# Tuning a minibinder against a HEAT repeat protein

The target is a HEAT repeat domain-containing protein from Enterobacteriaceae, possibly just one domain of it: MNSYNKNLFELFYTKKITFCELKKRFDTNKKDITLCLYEDLKQAKNEHSSEDVESIIILLFECKEINRDNLIDILCELLLEPWHYKHEDIARLLQEWKKPQAVQSLFEACTMKFDYLDFDDSYALAIKCIWALGDIATKESFEKLKLLSKSNNTVIKENACHQLKKHSIT

The starting design is an 85-residue minibinder: MAIHLSKEELIELMARLSRGEPEEVGIEPVYSARYYPPRRGPRLIKRDGNLYVVVDGHEYGPFPIEDYSEEDLAEIRAFAREHYP

The predicted pose of the binder on its target:
Amino acid sequence: MNSYNKNLFELFYTKKITFCELKKRFDTNKKDITLCLYEDLKQAKNEHSSEDVESIIILLFECKEINRDNLIDILCELLLEPWHYKHEDIARLLQEWKKPQAVQSLFEACTMKFDYLDFDDSYALAIKCIWALGDIATKESFEKLKLLSKSNNTVIKENACHQLKKHSIT
Amino acid sequence: MAIHLSKEELIELMARLSRGEPEEVGIEPVYSARYYPPRRGPRLIKRDGNLYVVVDGHEYGPFPIEDYSEEDLAEIRAFAREHYP
Repeated sequence: MNSYNKNLFELFYTKKITFCELKKRFDTNKKDITLCLYEDLKQAKNEHSSEDVESIIILLFECKEINRDNLIDILCELLLEPWHYKHEDIARLLQEWKKPQAVQSLFEACTMKFDYLDFDDSYALAIKCIWALGDIATKESFEKLKLLSKSNNTVIKENACHQLKKHSIT
Repeated sequence: MAIHLSKEELIELMARLSRGEPEEVGIEPVYSARYYPPRRGPRLIKRDGNLYVVVDGHEYGPFPIEDYSEEDLAEIRAFAREHYP
């Protein structure tokens, strides 16, 4: 993310501008917004910039004019990357977007252990991934939920069973 | 800057945050998520040898892990677990 846009986010974080003002002033370098955000996410991944990941995720929640099909793969990659702290937010995006391409990555993330979550006994990431699989509601997502319903982890098992029951899957 | 709380003080901080009393904890968050759905707290994350307490996207810390015995850490984790939704 360029220095101009980083400064816009600082103004937004400190309440000096609104999100509407940030969005109007955001420099896409004369590119389509989807291509700009894709390139910024690629750069954040290459540099391991957790701050840029957070800022771009805010745009992804708020911008409705983006082409989600062009961003789904990089988000699925980031869901499995250990160097940032936004895995649960990405899982929530994937839940809202309901793209079948996310099924495999959401399934893998359910059992991943990220160091910063080592003391988090809520299993919040796994729960969010399981609910996203339920909302995607494809044949493949239900097959993954059936596997998760056999988990030795009680929280994972119970949440996967809940999703299967909610969708009347036997 | 490291914040050195006893186990009891850290648990009291977590209790006050869980009750929605952030003004009563006497420290400011070092990070605040700006735009995500609130998470029920308190949750524990660790980063660079420190604990952070997370409630509603606000991160409190750093609390050096080396300040706490294994027994202390077990009690802190048990308290956080009792307050998950």

The site on the target spans helices, which supply hydrophobic Ile58 and Phe61 and charged Glu88, Asp89, Arg92 and Lys128, and loops, including an aspartate-rich stretch from Asp115 to Ser122 with Phe119 in the middle.

All structures and binding effects here are computed, and none is measured. Each trial modifies the best design so far and is compared with it. Substituted residues are always the binder's, and the partners they touch are the target's.

## Tyr36→Ala, Leu51→Phe and Arg77→Gln

Tyr36 rests against the target's Asp89, while Leu51 and Arg77 lean on Phe119, and Arg77 also forms a salt bridge with Asp121. What happens when all three change?

The variant ranks far worse, with no reliable placement on the target. Losing the bridge or crowding Phe119 could be responsible.

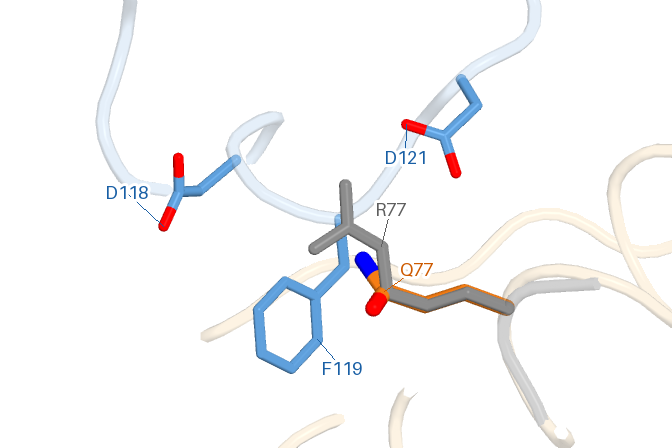
Arg77→Gln overlaid on the earlier pose near Asp118, Phe119 and Asp121, with the old side chain gray, the new one orange and target residues blue. Dashes in these pictures mark polar contacts in a single prediction; the discussion ignores those that don't recur across predictions.

## Leu73→Val and Arg77→Trp

Leu73 and Arg77, both in the binder's second helix, touch Phe119. Will it accept a smaller neighbor and an aromatic one?

The modelled interface deteriorates sharply, leaving the pose uncertain. Valine has less reach, and tryptophan cannot balance Asp121's charge.

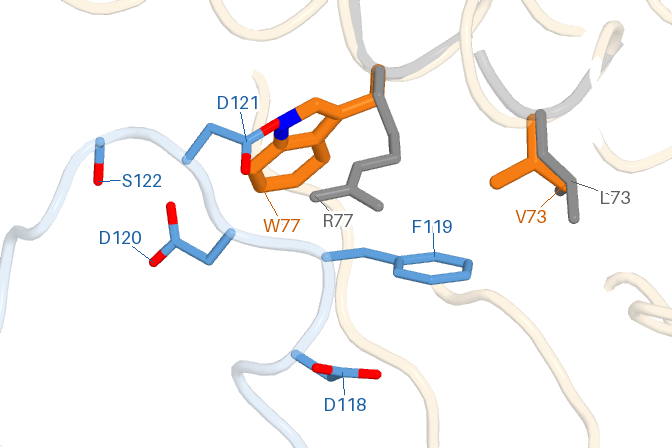
Arg77→Trp and Leu73→Val overlaid on the earlier pose beside target residues Asp118 to Ser122.

## Ala33→Val, Arg43→Glu and Arg47→Met

Ala33 grazes Glu54, Arg43 bridges Glu88 and Asp120, and Arg47 lies against Tyr85. Can the binder trade away both arginines?

The change is computed to be strongly unfavorable, and no dependable pose emerges. Glu43 would face two like charges, a plausible cause.

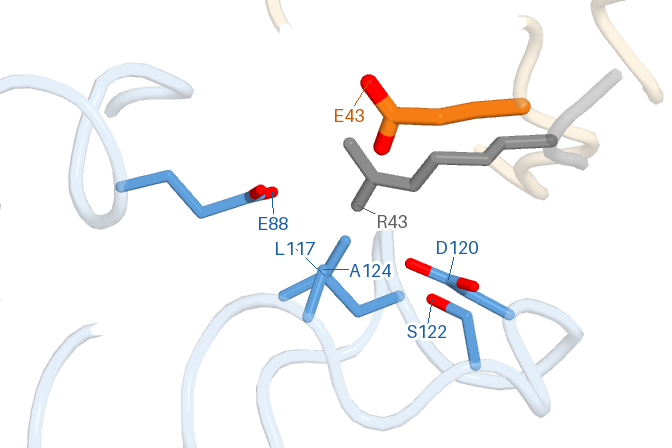
Arg43→Glu overlaid on the earlier pose near the target's Glu88, Asp120 and Ala124.

## Leu73→Met and Arg77→Leu

Both original residues contact Phe119, and Arg77 pairs with Asp121. Would two hydrophobic side chains do instead?

This pair ranks worse, and its placement is uncertain. Both could suit an aromatic ring, but neither offers Asp121 a charge.

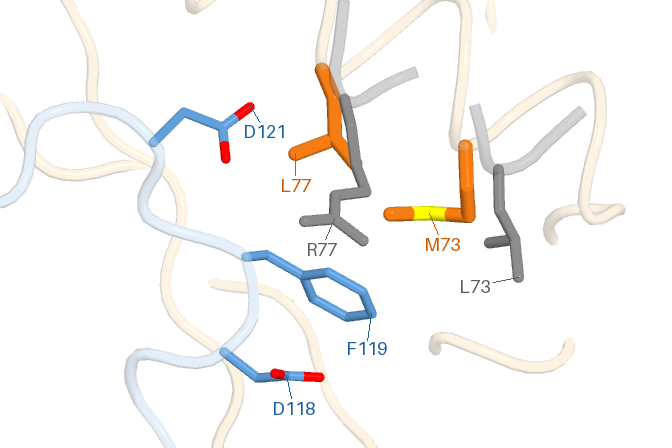
Arg77→Leu and Leu73→Met beside the target's Asp118, Phe119 and Asp121.

## Tyr35→His, Arg77→Trp and Tyr84→His

Tyr35 covers Ile58 and Phe61, Arg77 holds Phe119 and Asp121, and Tyr84 hydrogen-bonds to Asp120. How does a new set of rings fare?

It ranks much worse, without a trustworthy pose. Two separate patches are disturbed at once, so the blame is hard to place.

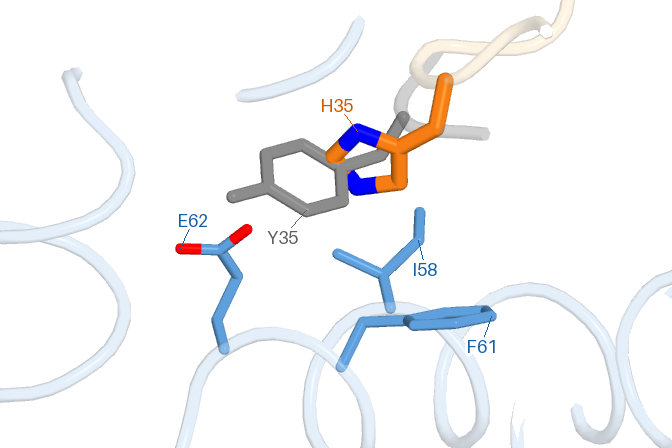
Tyr35→His overlaid on the earlier pose near the target's Ile58, Phe61 and Glu62.

## Arg47→Glu, Arg81→His and Tyr84→Trp

Arg47 touches Tyr85, Arg81 bridges Asp121, and Tyr84 meets Asp120, Asp121 and Ser122. Does a less positive binder help?

The result is computed to be unfavorable, with the pose unresolved. Shedding positive charge probably suits this acidic site poorly.

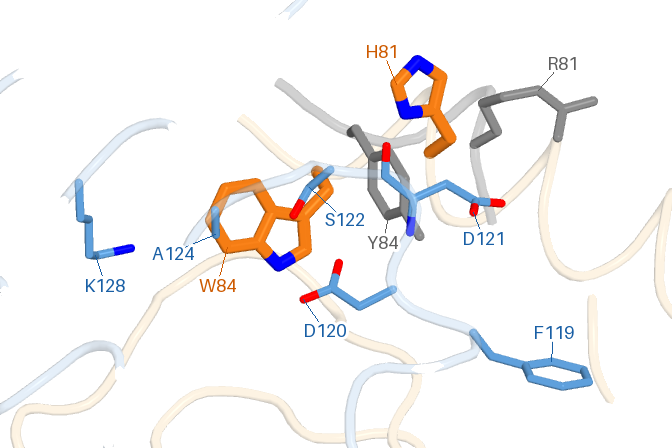
Tyr84→Trp and Arg81→His near the target's Phe119, Asp120, Asp121 and Ser122.

## Lys46→Tyr and Arg77→Asn

Lys46 bridges Asp115 and Asp118, and Arg77 bridges Asp121. Can neutral polar residues stand in?

The modelled interface deteriorates badly, and no convincing pose remains. Hydrogen bonding alone may not replace charge along this loop.

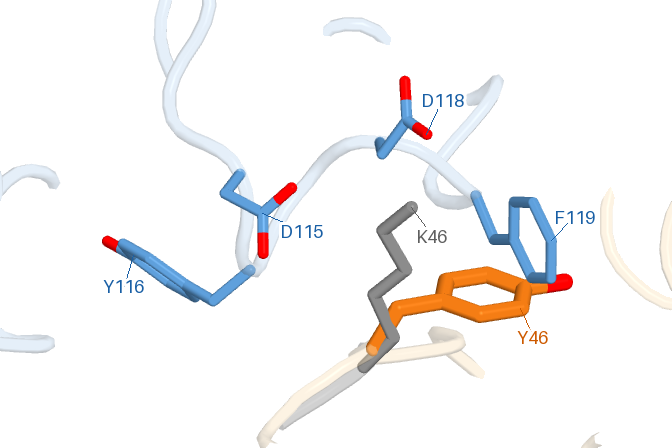
Lys46→Tyr overlaid on the earlier pose near the target's Asp115, Tyr116 and Asp118.

## Val25→Glu, Ala33→Ser and Tyr35→Pro

Val25 makes no lasting contact, Ala33 brushes Glu54, and Tyr35 sits on Ile58 and Phe61. What does reshaping these loop positions do?

The design ranks worse. Glu25 stays clear of the target, Ser33 skims Asp89, and Pro35 only grazes Arg92. The lost aromatic packing is a likely cost.

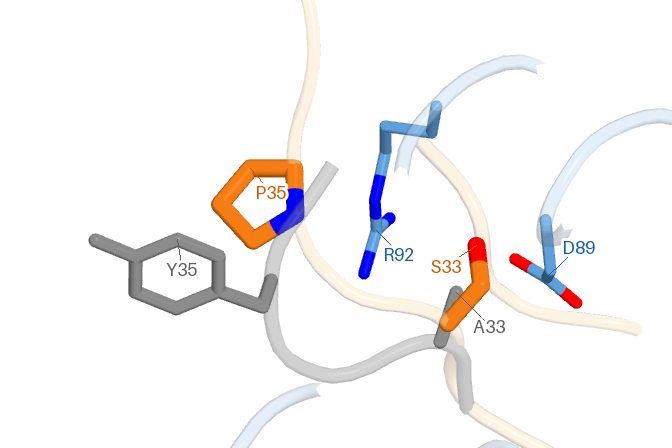
Tyr35→Pro and Ala33→Ser near the target's Asp89 and Arg92, with the old binder overlaid on the new pose.

## Tyr35→Lys, Lys46→Trp and Arg77→Ser

Tyr35 contacts the hydrophobic Ile58 and Phe61, while Lys46 and Arg77 pair with aspartates. Can charge move from one patch to the other?

The combination is computed to be very unfavorable and yields no credible pose. Each patch appears to lose the chemistry that matched it.

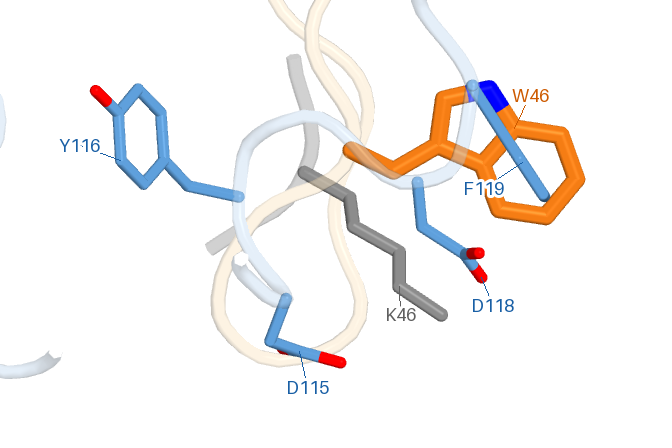
Lys46→Trp overlaid on the earlier pose near the target's Asp115, Asp118 and Phe119.

## Glu28→Ala, Pro37→Asp and Pro38→Glu

Glu28 and Pro38 have no stable partners, and Pro37 just reaches Arg92. Do such peripheral positions matter?

The modelled interface improves greatly, making this the best design so far. Asp37 bridges Lys128, despite nearby Glu88, and Glu38 bridges Arg92. Ala28 makes no steady contact, and Tyr35 leaves Ile58. Pairing with the target's basic residues may explain the gain, though removing two prolines could also free the loop.

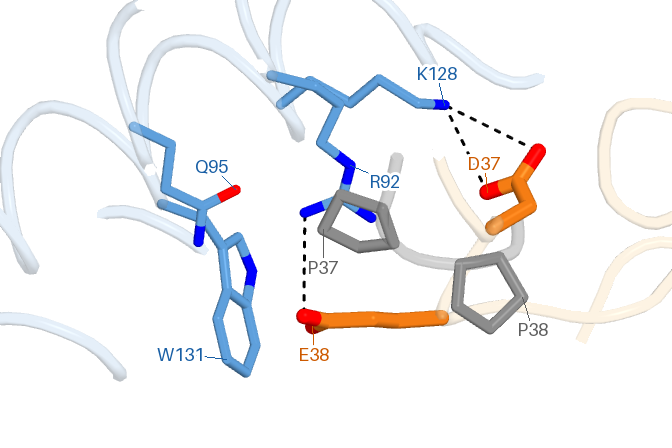
Pro37→Asp and Pro38→Glu near the target's Arg92 and Lys128, with the old binder overlaid on the new pose.

## Ala33→Arg and Arg34→Trp

In the updated design, Ala33 brushes Asp89 and Arg34 bridges Glu62. Is there more to gain here?

The variant ranks about the same and is not kept. Arg33 bridges Glu88 and Asp89, and Trp34 nestles against Phe12, Phe19, Ile58, Phe61 and Glu62. These gains may be offset by Arg33's closeness to Lys128 and the loss of the bridges to Glu62 and Arg92.

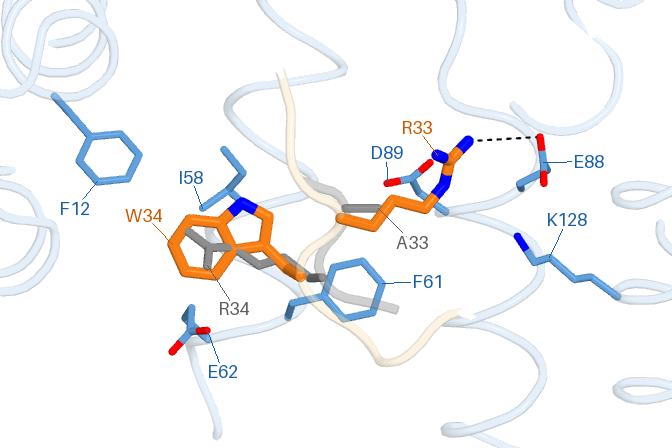
Arg34→Trp and Ala33→Arg near the target's Phe12, Phe61, Glu62, Glu88 and Asp89.

## Leu51→Tyr and Arg77→Glu

Leu51 and Arg77 flank Phe119, with Arg77 also bound to Asp121. How does the target take a larger ring and a reversed charge?

This one ranks far worse, with no secure placement. Glu77 would probably repel Asp121, and Tyr51 may crowd Phe119.

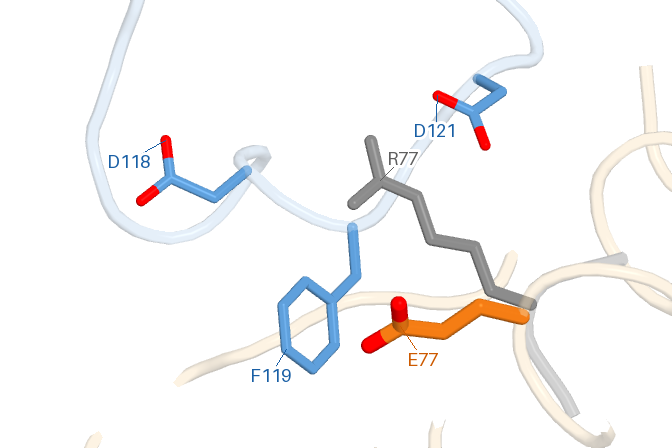
Arg77→Glu overlaid on the earlier pose near the target's Asp118, Phe119 and Asp121.

## Tyr31→Ile and Arg43→Ile

Tyr31 lies against Glu54, while Arg43 bridges Glu88 and Asp120 and hydrogen-bonds to Ser122. Will isoleucine serve at these strand positions?

The swap is computed to be unfavorable. Ile31 hardly reaches Glu54, and Ile43 keeps only a packing contact with Asp120. Losing Arg43's polar network probably contributes.

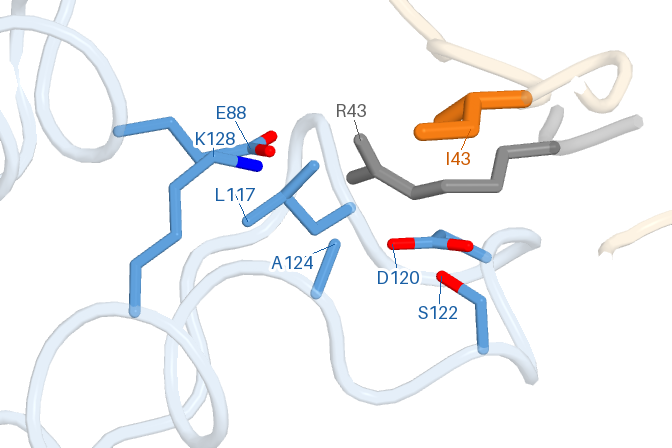
Arg43→Ile near the target's Glu88, Asp120, Ser122 and Ala124.

## Arg39→Pro and Tyr84→Ser

Arg39 now only skims Ile127 and Asn159, and Tyr84 rests on Ser122. What follows from shrinking both?

The design ranks better, and both substitutions are carried forward. Pro39 settles against Ala124, while Ser84 grazes Ser122. Binder Leu44 gains a backbone hydrogen bond with Asp120, and binder Glu59 bridges Lys86. Glu38 trades its Arg92 bridge for a backbone hydrogen bond to Lys128. Less bulk may let the binder sit more snugly, though neither change is tested alone.

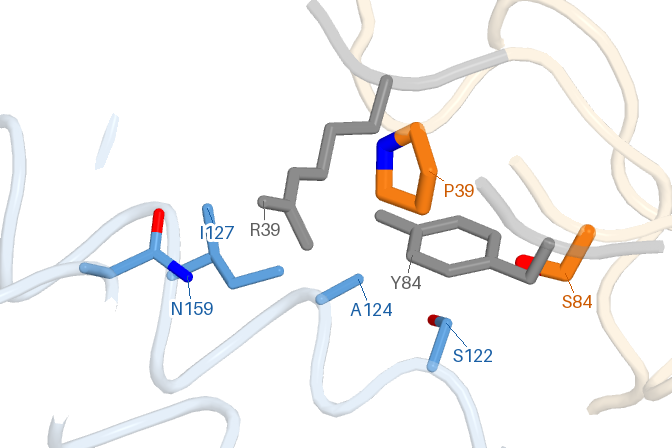
Arg39→Pro and Tyr84→Ser near the target's Ser122, Ala124, Ile127 and Asn159.

## Tyr31→Arg, Arg34→Met and Arg77→Glu

Tyr31 now touches Glu54, Ile58 and Lys86 and hydrogen-bonds to Asp89. Arg34 bridges Glu62, and Arg77 bridges Asp121. Can these charges be rearranged?

The modelled interface deteriorates severely, with no reliable pose. Both bridging arginines are gone, and Glu77 would again face an aspartate.

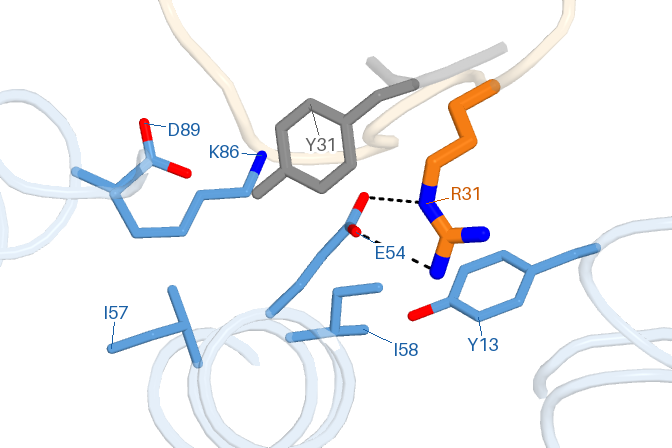
Tyr31→Arg near the target's Glu54, Ile58, Lys86 and Asp89.

## Tyr35→Glu, Ile45→Lys and Ser84→His

Tyr35 spans Phe61, Asp89, Arg92 and Lys128, Ile45 contacts Tyr116, and Ser84 brushes Ser122. Are extra charges useful here?

The trio ranks worse. Glu35 bridges Arg92 and Lys45 bridges Glu88, while His84 finds no steady partner. Binder residues 31, 34 and 35 all lose packing, which the new bridges apparently fail to repay.

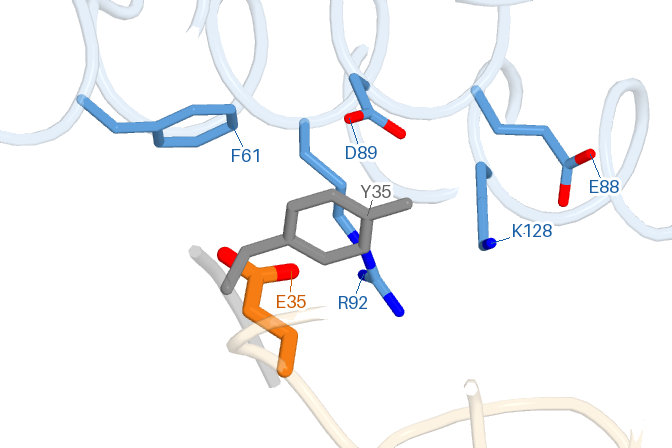
Tyr35→Glu near the target's Phe61, Asp89, Arg92 and Lys128.

## Tyr35→Arg, Tyr36→Leu and Arg77→Gln

Tyr35 makes its broad contact, and Tyr36 grazes Arg92. Arg77 engages Phe119, Asp121 and the backbone of Asp118. Can other side chains fill these roles?

The set is computed to be strongly unfavorable. Arg35 scarcely meets Phe61, and Leu36 still grazes Arg92. Gln77 keeps Phe119 but offers Asp121 only a neutral hydrogen bond, and Tyr31 loses Lys86 and Asp89. Both patches seem to loosen.

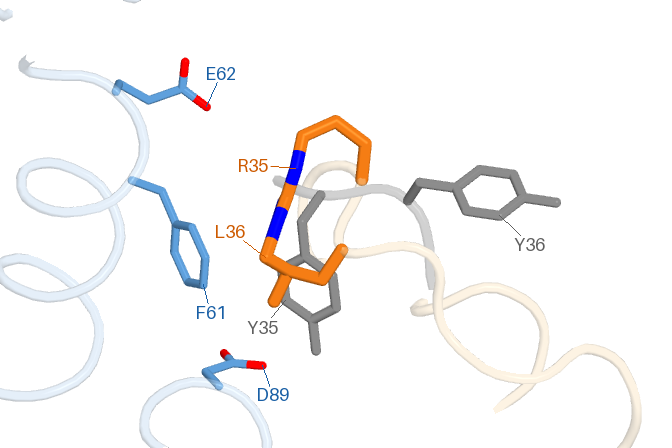
Tyr35→Arg and Tyr36→Leu near the target's Phe61, Glu62 and Asp89, with the old binder overlaid on the new pose.

## Tyr31→Phe, Arg34→Gln and Asp48→Glu

Tyr31 hydrogen-bonds to Asp89, Arg34 contacts Phe61 and Glu62, and Asp48 hydrogen-bonds to Tyr85. Do fairly conservative substitutions preserve these links?

The variant ranks worse. Phe31 and Glu48 make only glancing contacts, and Gln34 has no stable partner. Binder Tyr36 picks up Phe61 and Asp89, apparently too little to replace the lost polar links.

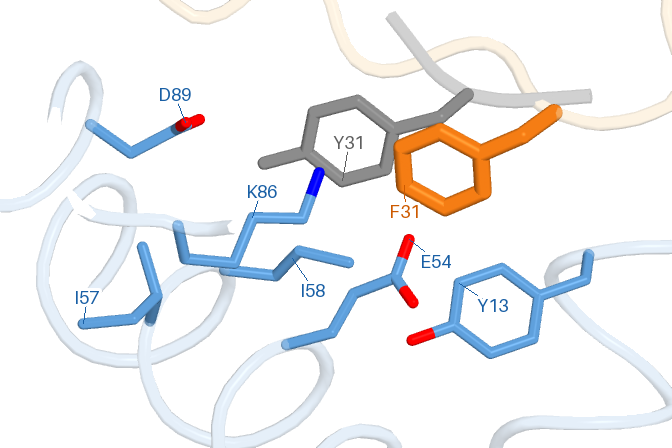
Tyr31→Phe near the target's Glu54, Ile58, Lys86 and Asp89.

## What this target wants from a binder

The best design overall carries Glu28→Ala, Pro37→Asp, Pro38→Glu, Arg39→Pro and Tyr84→Ser. It ranks far better than the start and has a confidently predicted interface: MAIHLSKEELIELMARLSRGEPEEVGIAPVYSARYYDEPRGPRLIKRDGNLYVVVDGHEYGPFPIEDYSEEDLAEIRAFAREHSP

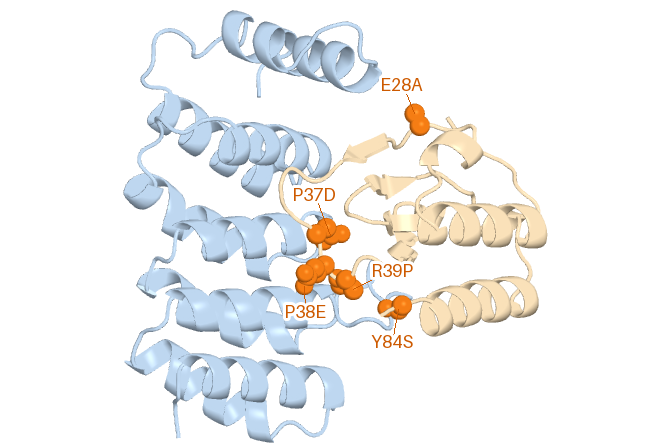
The final complex, with the target pale blue, the binder pale orange and side chains that differ from the start as orange spheres.

The predictions favor positive binder residues facing the target's acids: Arg43 at Glu88 and Asp120, Lys46 at Asp118, Arg77 and Arg81 at Asp121. Binder Leu51, Leu73 and Arg77 surround the target's Phe119, while binder residues 44 and 46 hydrogen-bond to that loop backbone to backbone. Every variant lacking Arg77 ranks lower, though each has other substitutions too.

On the helical side, the predictions favor tyrosines at binder positions 31 and 35 for broad packing, and acids at 37 and 38 near the target's Lys128 and Arg92. Compact residues appear to suit 39 and 84, while 33 and 34 tolerate an arginine and tryptophan pair.

They argue against neutralizing or reversing the charges that face the aspartate-rich loop, and against trading broad aromatic contacts for extra salt bridges.